Mutating an antibody Fv against a Myxococcales DUF465 protein

The target was a DUF465 domain-containing protein from a Myxococcales bacterium, and the sequence used may be just one domain of it. The site covered two helical stretches and the loop between them, mixing charged side chains with hydrophobic ones.

Target sequence: MAKNDDHRDLRSRIEQLKSDHQALKAQLIELRDRPYLSVEEQIEIRTLQKMKLMKKDSLAMLLSLGQGHA

Starting Fv: VH: QVQLQESGPGLVAPSQSLSITCTVSGFSLEVSVINWVRQPPGKGLEWLGMILPMDITVYNSALKSRLSISKDNSKSQVFLKMNSLHTDDTARYYCARREFRSLVYWGQGTTLTVSS VL: DIVLTQSPASLSASVGETVTITCRASGNIYNRLAWYQQKQGKSPQLLVYYASNLLDGVPSRFSGSGSGTQYSLKINSLQPDDFGSYYCQHSVNYPRTFGGGTKLEIK

The two are predicted to dock like this:
């Protein structure tokens, strides 16, 4: 029971991270699509880039753990 | 399915503070941009501000001195706080999730009446 | 701050007519314009984003057009469900201002 819950939890966390990463990527594409950027938009882009990287790193960590377990 | 729902006090006296909660479901609040908009009775829409990932906020400059937006990702809640209320703050208050640089998903709104 | 001026402020029309609502910006907004519909007692609903892209599920009788500082929403063959208020909003910078609205009433 605990082992099955761990696999469900890990898979669920991985899927959430993939979804989050994709949502951040889509938002960045929309913000970078025009040559004019306000100061606030520049802050948005830096913030979204940072979170996207954090999500990518977290995903890589979880996938590595899954591989190492196998 | 994406849902947003506002809840607030309904009636507040002048000079007091407003706190409205936007509860969300069906998406990750942590990576989303949530906007606040209000509409006085019989009038148009006024953008109040937004909260980004990592709790970065942008406010309407006309209201910035009285306005605070925050969130709790673990509770899937966004908070709008406004101090020093006056009768002109009477309005329906909405939260909305941004996509396509636009407000695609809206809550149904909650009415605030500021009256002595 | 970018100011959006909608015209007309109000408009009466019959079912089956075609109407056009305009939104003029005080500076170039680079097609970063949205149109919203709001029926009485309801939340606003997005119709058009990026000036001319219809949100999925919006009837094709709605169309957005324009560039620079001049934008329009056209509604062909009005239906009873189309009566209500319409707002434009820009997203070029902050604050994200709305137009003053256009009230579309049944004649």
């Amino acid at each position: 029971m605990a082992k099955n819950d761990d696999h469900r939890d890990l898979r669920s966390r991985i899927e959430q991270l993939k979804s989050d990463h994709q949502a951040l990527k889509a938002q960045l594409i929309e913000l970078r699509d025009r040559p004019y950027l306000s100061v606030e938009e520049q802050i948005e882009i830096r913030t979204l880039q940072k979170m996207k990287l954090m999500k990518k790193d977290s995903l890589a960590m979880l996938l590595s753990l899954g591989q190492g377990h196998a | 399915q994406v849902q947003l729902q506002e809840s607030g006090p309904g009636l507040v006296a002048p000079s007091q503070s407003l706190s409205i909660t936007c509860t969300v479901s069906g998406f990750s609040l942590e990576v989303s941009v949530i906007n606040w908009v209000r509409q006085p009775p019989g009038k148009g829409l006024e953008w109040l501000g937004m909260i980004l990932p990592m709790d970065i906020t942008v406010y309407n400059s006309a209201l910035k001195s009285r306005l605070s937006i925050s969130k709790d990702n673990s509770k899937s809640q966004v908070f709008l706080k406004m101090n020093s209320l006056h009768t002109d703050d009477t309005a329906r208050y909405y939260c909305a999730r941004r996509e396509f640089r636009s407000l695609v998903y809206w809550g149904q709104g909650t009415t605030l009446t500021v009256s002595s | 701050d970018i100011v959006l001026t909608q015209s007309p402020a109000s408009l009466s029309a019959s079912v089956g007519e075609t109407v056009t609502i305009t939104c003029r910006a005080s500076g170039n907004i680079y097609n970063r314009l949205a149109w919203y519909q709001q029926k009485q007692g309801k939340s606003p609903q997005l119709l058009v984003y990026y000036a001319s892209n219809l949100l999925d599920g919006v009837p094709s009788r709605f169309s957005g057009s324009g560039s620079g500082t001049q934008y329009s929403l056209k509604i062909n063959s009005l239906q009873p469900d189309d009566f209500g208020s319409y707002y434009c909003q820009h997203s070029v910078n902050y604050p994200r201002t709305f137009g003053g609205g256009t009230k579309l009433e049944i004649k």

Heavy and light chain residues carry the prefixes H: and L:, and residues without a prefix belong to the target. Numbering is sequential along each chain and follows no antibody scheme. All structures and binding changes here were computed, not measured.

In the starting model, CDR-H1 lay across Asp20, Leu24, Gln27 and Met51, and CDR-H2 covered the stretch from Glu44 to Met51. CDR-H3 reached Glu30, Leu31, Glu41 and Glu44, while the light chain met Arg34, Tyr36, Glu40 and Glu44. Each mutant was built on the incumbent, meaning the best design up to that point, and compared with it.

1. Checked in silico, H:S32Y looked like a binder upgrade. H:Ser32 in CDR-H1 had made no lasting contact, whereas the tyrosine reached the helix and rested against Ala23. An alanine leaves room on a helix surface, and the ring probably helped by covering that spot. This mutant became the incumbent.

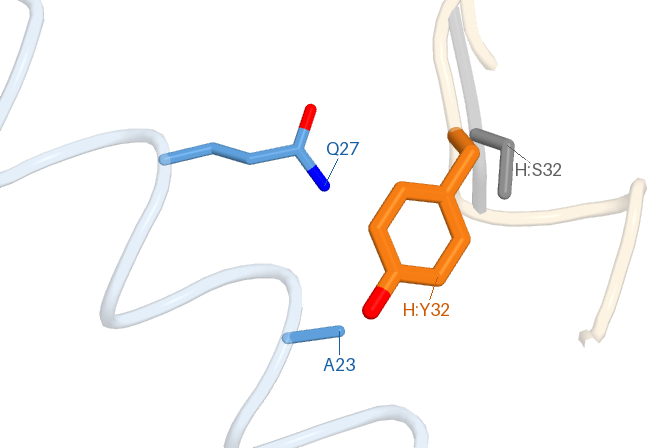
H:S32Y near Ala23 and Gln27, with the old side chain in gray, the new one in orange and target residues in blue. In every panel, a dashed line is a polar contact in that particular model; some don't hold up in repeat predictions, and the text doesn't count them.

2. Applied to this binder, H:Y32Q/E99Q/R101G was predicted to be detrimental to binding. H:Gln32 only grazed Ala23 and Gln27, and H:Gln99 lost a faint contact with Glu30. In CDR-H3, H:Arg101 had lain against Leu31, hydrogen-bonded to its backbone and formed a salt bridge with Glu41, all of which glycine gave up. The light chain picked up contacts with Pro35 and Tyr36, but losing two large interface side chains plausibly outweighed them.

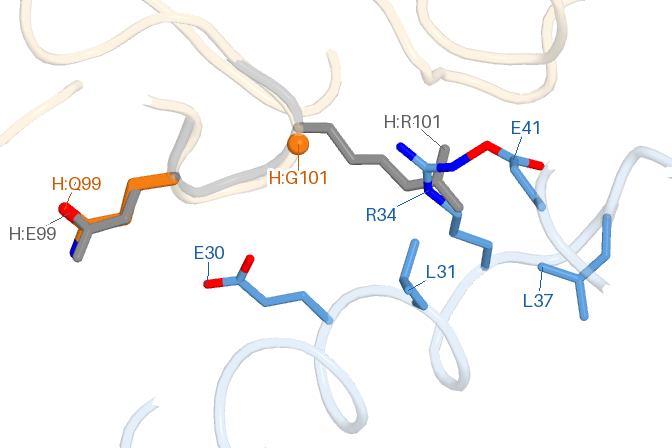
H:R101G and H:E99Q, shown with Glu30, Leu31, Arg34, Leu37 and Glu41.

3. Binding-wise, the H:R101K/L:Y50F/L:S91D variant was impaired in the prediction. Lysine kept the charge at H:101 but lay against Glu30, abandoning Leu31 and Glu41. L:Phe50 in CDR-L2 settled against Arg34 and Pro35, and L:Arg32 took up a salt bridge with Glu41. L:Asp91 made no lasting contact and put a negative charge where serine had brushed Glu41. Either that charge or the loss of Leu31 could have been responsible.

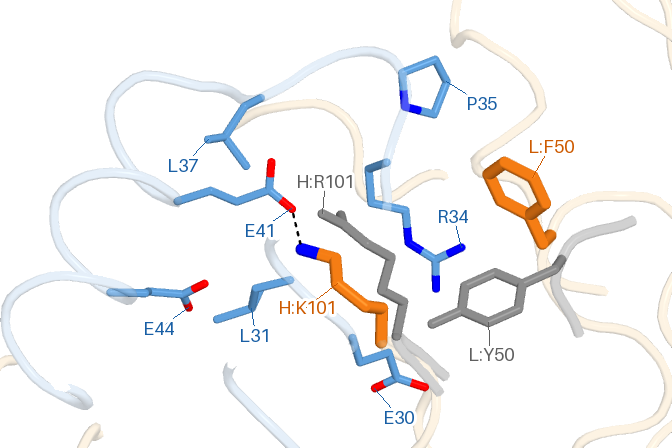
H:R101K and L:Y50F, shown with Glu30, Leu31, Arg34, Pro35, Leu37, Glu41 and Glu44.

4. When H:L52Q was introduced, the model showed steady binding. H:Leu52 in CDR-H2 had leaned on Glu44, and glutamine kept that contact while adding a hydrogen bond. An amide suits a carboxylate neighbor, but L:Tyr94 lost its own hydrogen bond to Glu44, and H:Met54 came off Lys50. It looked like an even trade, and the incumbent stayed.

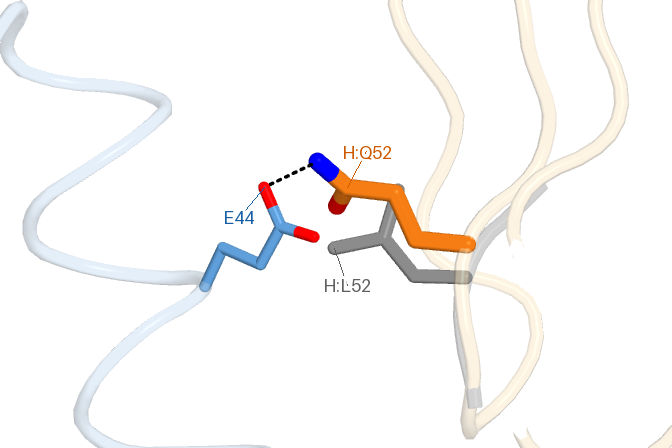
H:L52Q beside Glu44.

5. I'd call H:V58I a predicted winner for binding the target. H:Val58 in CDR-H2 had no persistent contact, and isoleucine, one carbon larger, reached Glu40. Glutamate has a nonpolar stem beneath its charge, so the gain may have come from covering a little more surface at the rim. This became the incumbent, carrying H:S32Y/V58I.

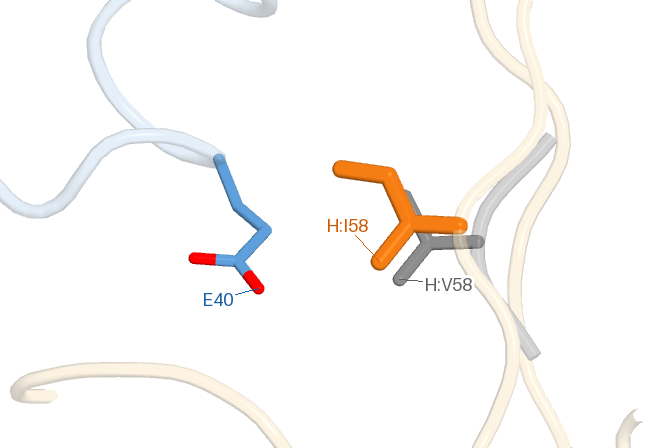
H:V58I beside Glu40.

6. H:L52G/L:Y30L/L:Y50L was expected to weaken binding. Glycine removed the contacts H:Leu52 had with Glu44 and Thr47. L:Leu30 in CDR-L1 skimmed Arg34 much as the tyrosine had, and L:Leu50 lost faint contacts with Glu30 and Asp33. H:Ile56 gained contacts with Ile43 and Glu44. The gap at H:52 was my main suspect, since glutamine had been tolerated there, but the light chain mutations could have contributed.

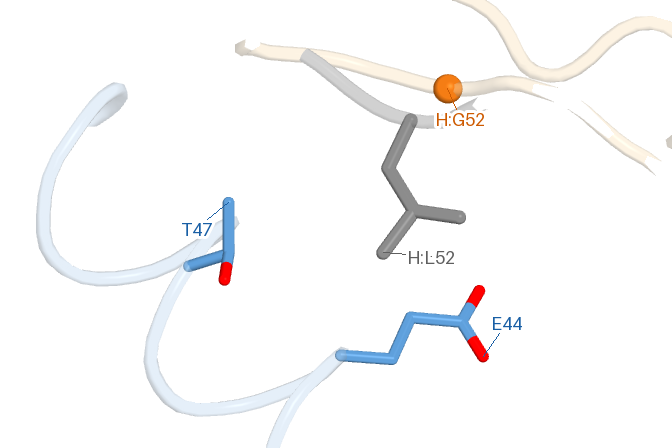
H:L52G, shown with Glu44 and Thr47.

7. In silico, H:R101W came out as a downgrade. Tryptophan kept the contact with Leu31 and the hydrogen bond to its backbone, and also pressed against Glu41 and Glu44. Arginine's salt bridges to Asp33 and Glu41 went, as did its bond to the Glu30 backbone. Elsewhere, CDR-L1 gained contacts with Tyr36, while H:Leu52 left Thr47 and H:Ile58 left Glu40. A bulky, rigid ring among the glutamates may have disturbed the seating of CDR-H2.

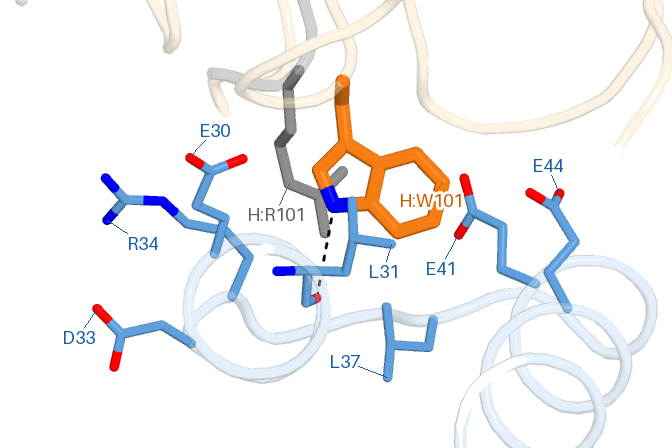
H:R101W, shown with Glu30, Leu31, Asp33, Arg34, Leu37, Glu41 and Glu44.

8. On this binder, H:R98L/L:Y30F/L:R32H was predicted to be severely detrimental. Leucine at H:98 in CDR-H3 replaced a salt bridge to Glu44 with a glancing contact. L:His32 gave up arginine's salt bridge and hydrogen bond with Asp33, L:Phe30 made no lasting contact, and H:Arg101 lost its bonds to the Glu30 and Leu31 backbone. Stripping two positive charges from an acidic surface was a likely cause, though no single mutation could be blamed.

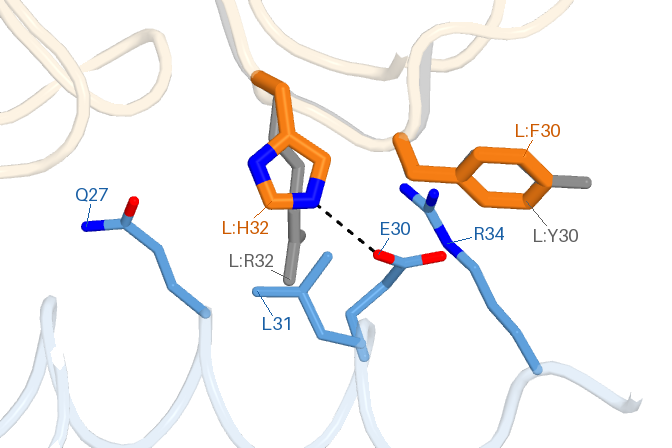
L:R32H and L:Y30F with Gln27, Glu30, Leu31 and Arg34, the old binder being overlaid on the new pose.

9. For binding, the H:R98K/H:R101T/L:Y94M variant was modelled as impaired. H:Lys98 preserved the salt bridge to Glu44, but the short H:Thr101 only brushed Glu41 and no longer covered Leu31. In CDR-L3, L:Met94 stayed on Glu40 and bonded to it through its backbone, while dropping tyrosine's contact with Glu41 and hydrogen bond to Glu44. H:Ile58 also came off Glu40. Keeping a charge at H:98 apparently could not offset these losses.

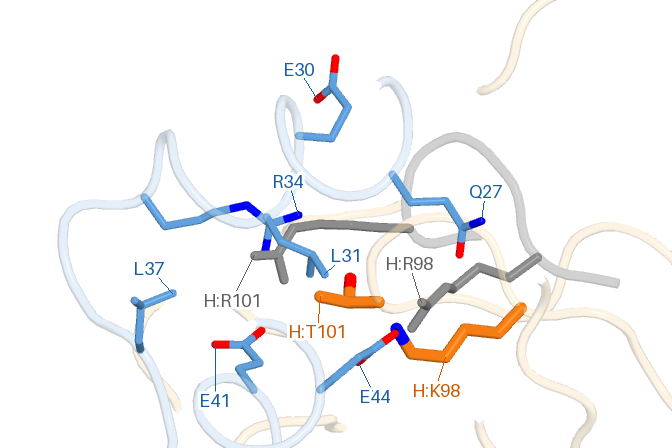
H:R101T and H:R98K, shown with Gln27, Glu30, Leu31, Arg34, Leu37, Glu41 and Glu44.

10. With L:R32K introduced, predicted binding held steady. Lysine retained the salt bridge to Asp33 but lost arginine's close fit against that residue and the hydrogen bond to its backbone. Those extras seemed to matter little, and the incumbent was retained.

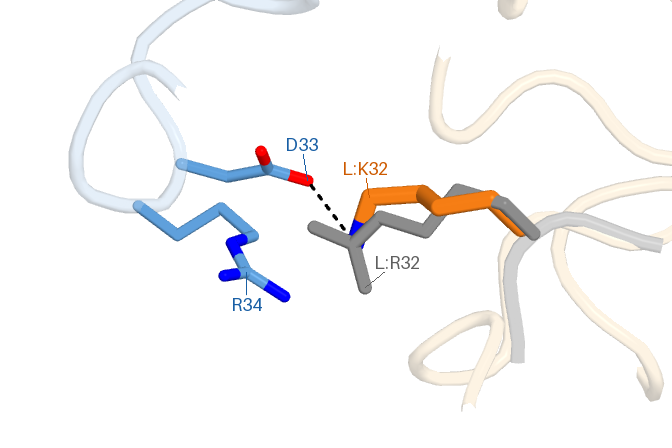
L:R32K, shown with Asp33 and Arg34.

11. Going by the prediction, I'd call H:L52Q/M54G/R101M a winner. H:Gln52 again hydrogen-bonded to Glu44. H:Gly54 only grazed Thr47 and Met51, where methionine had lain against both and Lys50. H:Met101 kept the Leu31 contact without any of arginine's polar bonds, and L:Arg32 moved from Asp33 to a salt bridge with Glu41 and a hydrogen bond to the Tyr36 backbone. L:Tyr30 also gained a contact with Tyr36.

A slim, flexible side chain may have covered Leu31 without tryptophan's crowding, leaving Glu41 to the light chain. Still, H:M54G and H:R101M were never tested alone, and H:L52Q had been neutral earlier, so the credit belonged to the set. All three joined H:S32Y/V58I in the new incumbent.

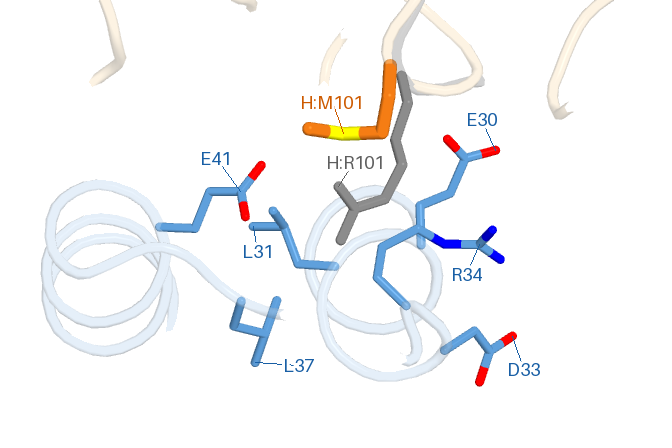
H:R101M, shown with Glu30, Leu31, Asp33, Arg34, Leu37 and Glu41.

12. H:L29V was expected to leave binding as it was. Neither leucine nor valine at this CDR-H1 position made lasting contact with the target. The smaller hydrophobic residue presumably supported the loop well enough, but it was not carried forward.

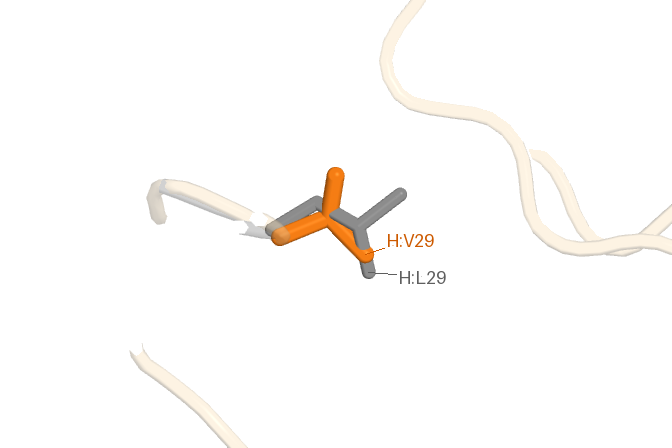
H:L29V, with no target residue close enough to be drawn.

13. Checked computationally, H:S28A looked like a wash. H:Ser28 in CDR-H1 had hydrogen-bonded to Asp20, whereas alanine only skimmed Gln16 and Asp20. Hydrogen bonds at an interface edge compete with water, which may explain why this one was dispensable. Serine stayed.

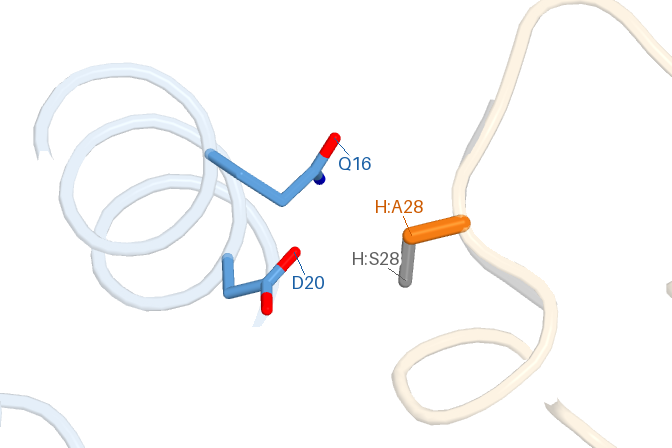
H:S28A, shown with Gln16 and Asp20.

14. Applied to the incumbent, H:E99Q was predicted to be neutral. H:Glu99 had no persistent contact, and glutamine just brushed Glu30, while L:Tyr50 lost its hydrogen bond to that residue. Removing a negative charge near an acidic patch brought no net benefit, so it was not kept. The result also hinted that this mutation had not been the problem in mutant 2, although the background differed.

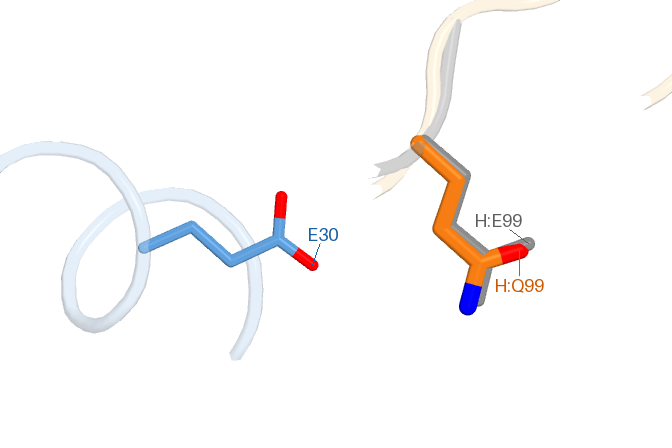
H:E99Q beside Glu30.

15. Binding-wise, the L:Y30T variant was computed to be unchanged. L:Tyr30 had rested against Tyr36 in the target's loop. Threonine made no lasting contact, and L:Val92 lost touch with Tyr36 too. That loop-edge packing apparently contributed little, and the incumbent stood.

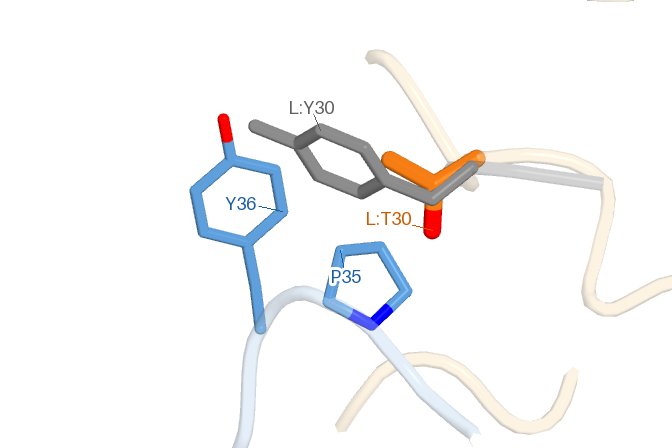
L:Y30T, shown with Pro35 and Tyr36.

16. Introducing L:R32N gave steady binding in the model. Arginine had lain along Arg34, bonded to the Tyr36 backbone and paired with Glu41. Asparagine instead hydrogen-bonded to Arg34, as did the backbone of L:Ser91, while L:Tyr50 lost its contacts with Glu30 and Arg34. The new bonds may have compensated, so a positive charge was not essential here. The mutation was not adopted.

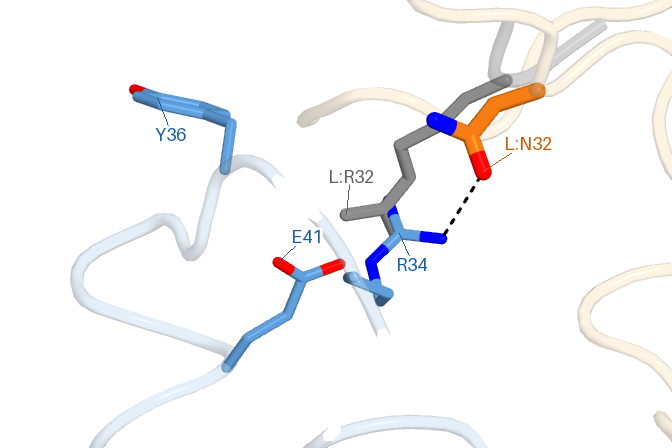
L:R32N, shown with Arg34, Tyr36 and Glu41.

17. I'd call L:R32K, now on the newer incumbent, neutral for predicted binding. Lysine kept the Arg34 contact and the hydrogen bond to the Tyr36 backbone, but not the salt bridge to Glu41. The incumbent also paired Glu41 with L:Arg96, which may have made that bridge redundant. Arginine remained.

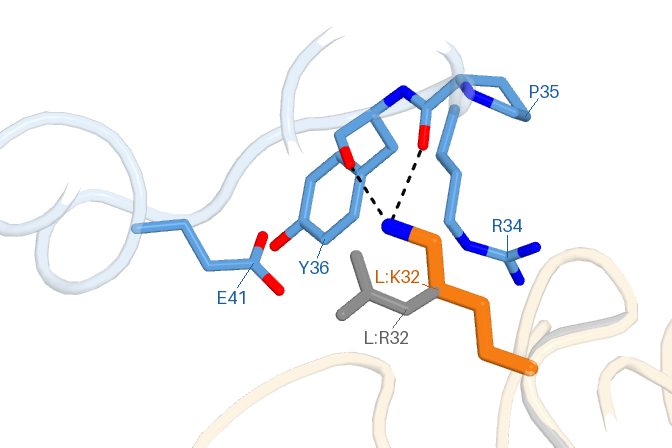
L:R32K, shown with Arg34, Pro35, Tyr36 and Glu41.

18. L:S91P was expected to weaken binding. L:Ser91 in CDR-L3 had only grazed Glu41, and proline made no lasting contact. Around it, L:Arg32 lost its bond to the Tyr36 backbone, L:Tyr50 its bond to Glu30, and L:Val92 its contact with Tyr36. Each had been lost in a neutral mutant, so none alone explained the result. Proline restricts the backbone and lacks an amide hydrogen, and it may have distorted the loop and its neighbors.

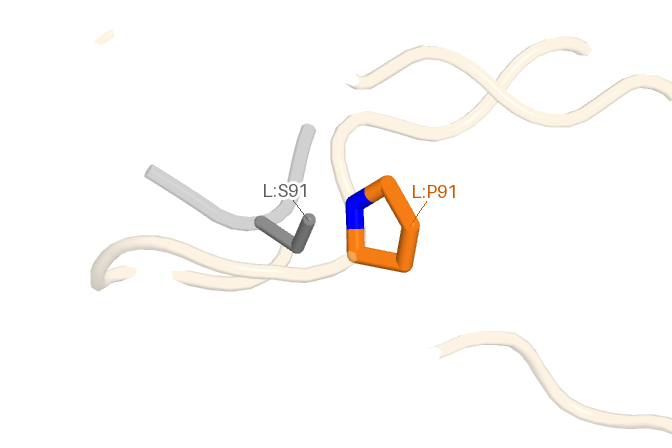
L:S91P, with no target residue close enough to be drawn.

The best design overall was mutant 11, carrying H:S32Y/L52Q/M54G/V58I/R101M with the light chain unchanged. Its predicted binding was far better than the start's, and its interface was modelled with confidence.

Final Fv: VH: QVQLQESGPGLVAPSQSLSITCTVSGFSLEVYVINWVRQPPGKGLEWLGMIQPGDITIYNSALKSRLSISKDNSKSQVFLKMNSLHTDDTARYYCARREFMSLVYWGQGTTLTVSS VL: DIVLTQSPASLSASVGETVTITCRASGNIYNRLAWYQQKQGKSPQLLVYYASNLLDGVPSRFSGSGSGTQYSLKINSLQPDDFGSYYCQHSVNYPRTFGGGTKLEIK

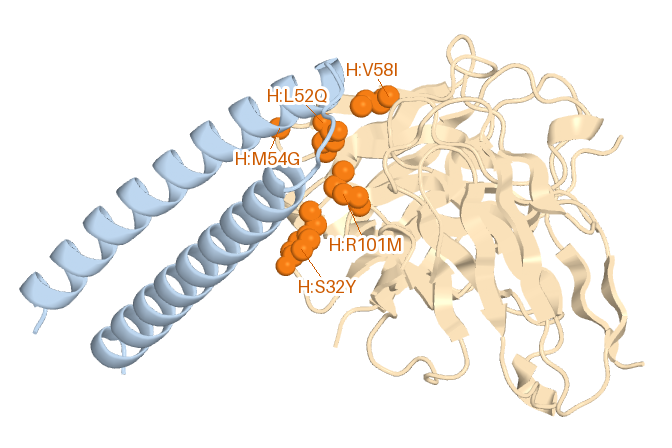
The whole final complex, with the target in pale blue, the binder in pale orange and side chains that differ from the start as orange spheres.

The predictions favored a heavy chain that covered the helices closely. The clearest evidence was for an aromatic ring at H:32 over Ala23 and isoleucine at H:58 against Glu40, each of which helped alone. H:Val31 on Leu24, H:Pro53 on Leu48 and Met51, and H:Ile56 on Thr47 completed that surface, though they were never varied. At H:101, the favored designs had a long, flexible side chain on Leu31, either arginine or, alongside H:Gln52 and H:Gly54, methionine.

The acidic patch appeared to want a positive residue at H:98 for Glu44, with leucine or glutamine at H:52, and the final model also paired L:Arg96 with Glu41. The edges were more forgiving: L:32 accepted arginine, lysine or asparagine, and H:Ser28 and L:Tyr30 were replaceable.

The predictions argued directly against tryptophan at H:101 and proline at L:91. On the weaker evidence of combined mutants, they also disfavored glycine, threonine or lysine at H:101, glycine at H:52, aspartate at L:91 and, above all, removing the charges at H:98 and L:32 together.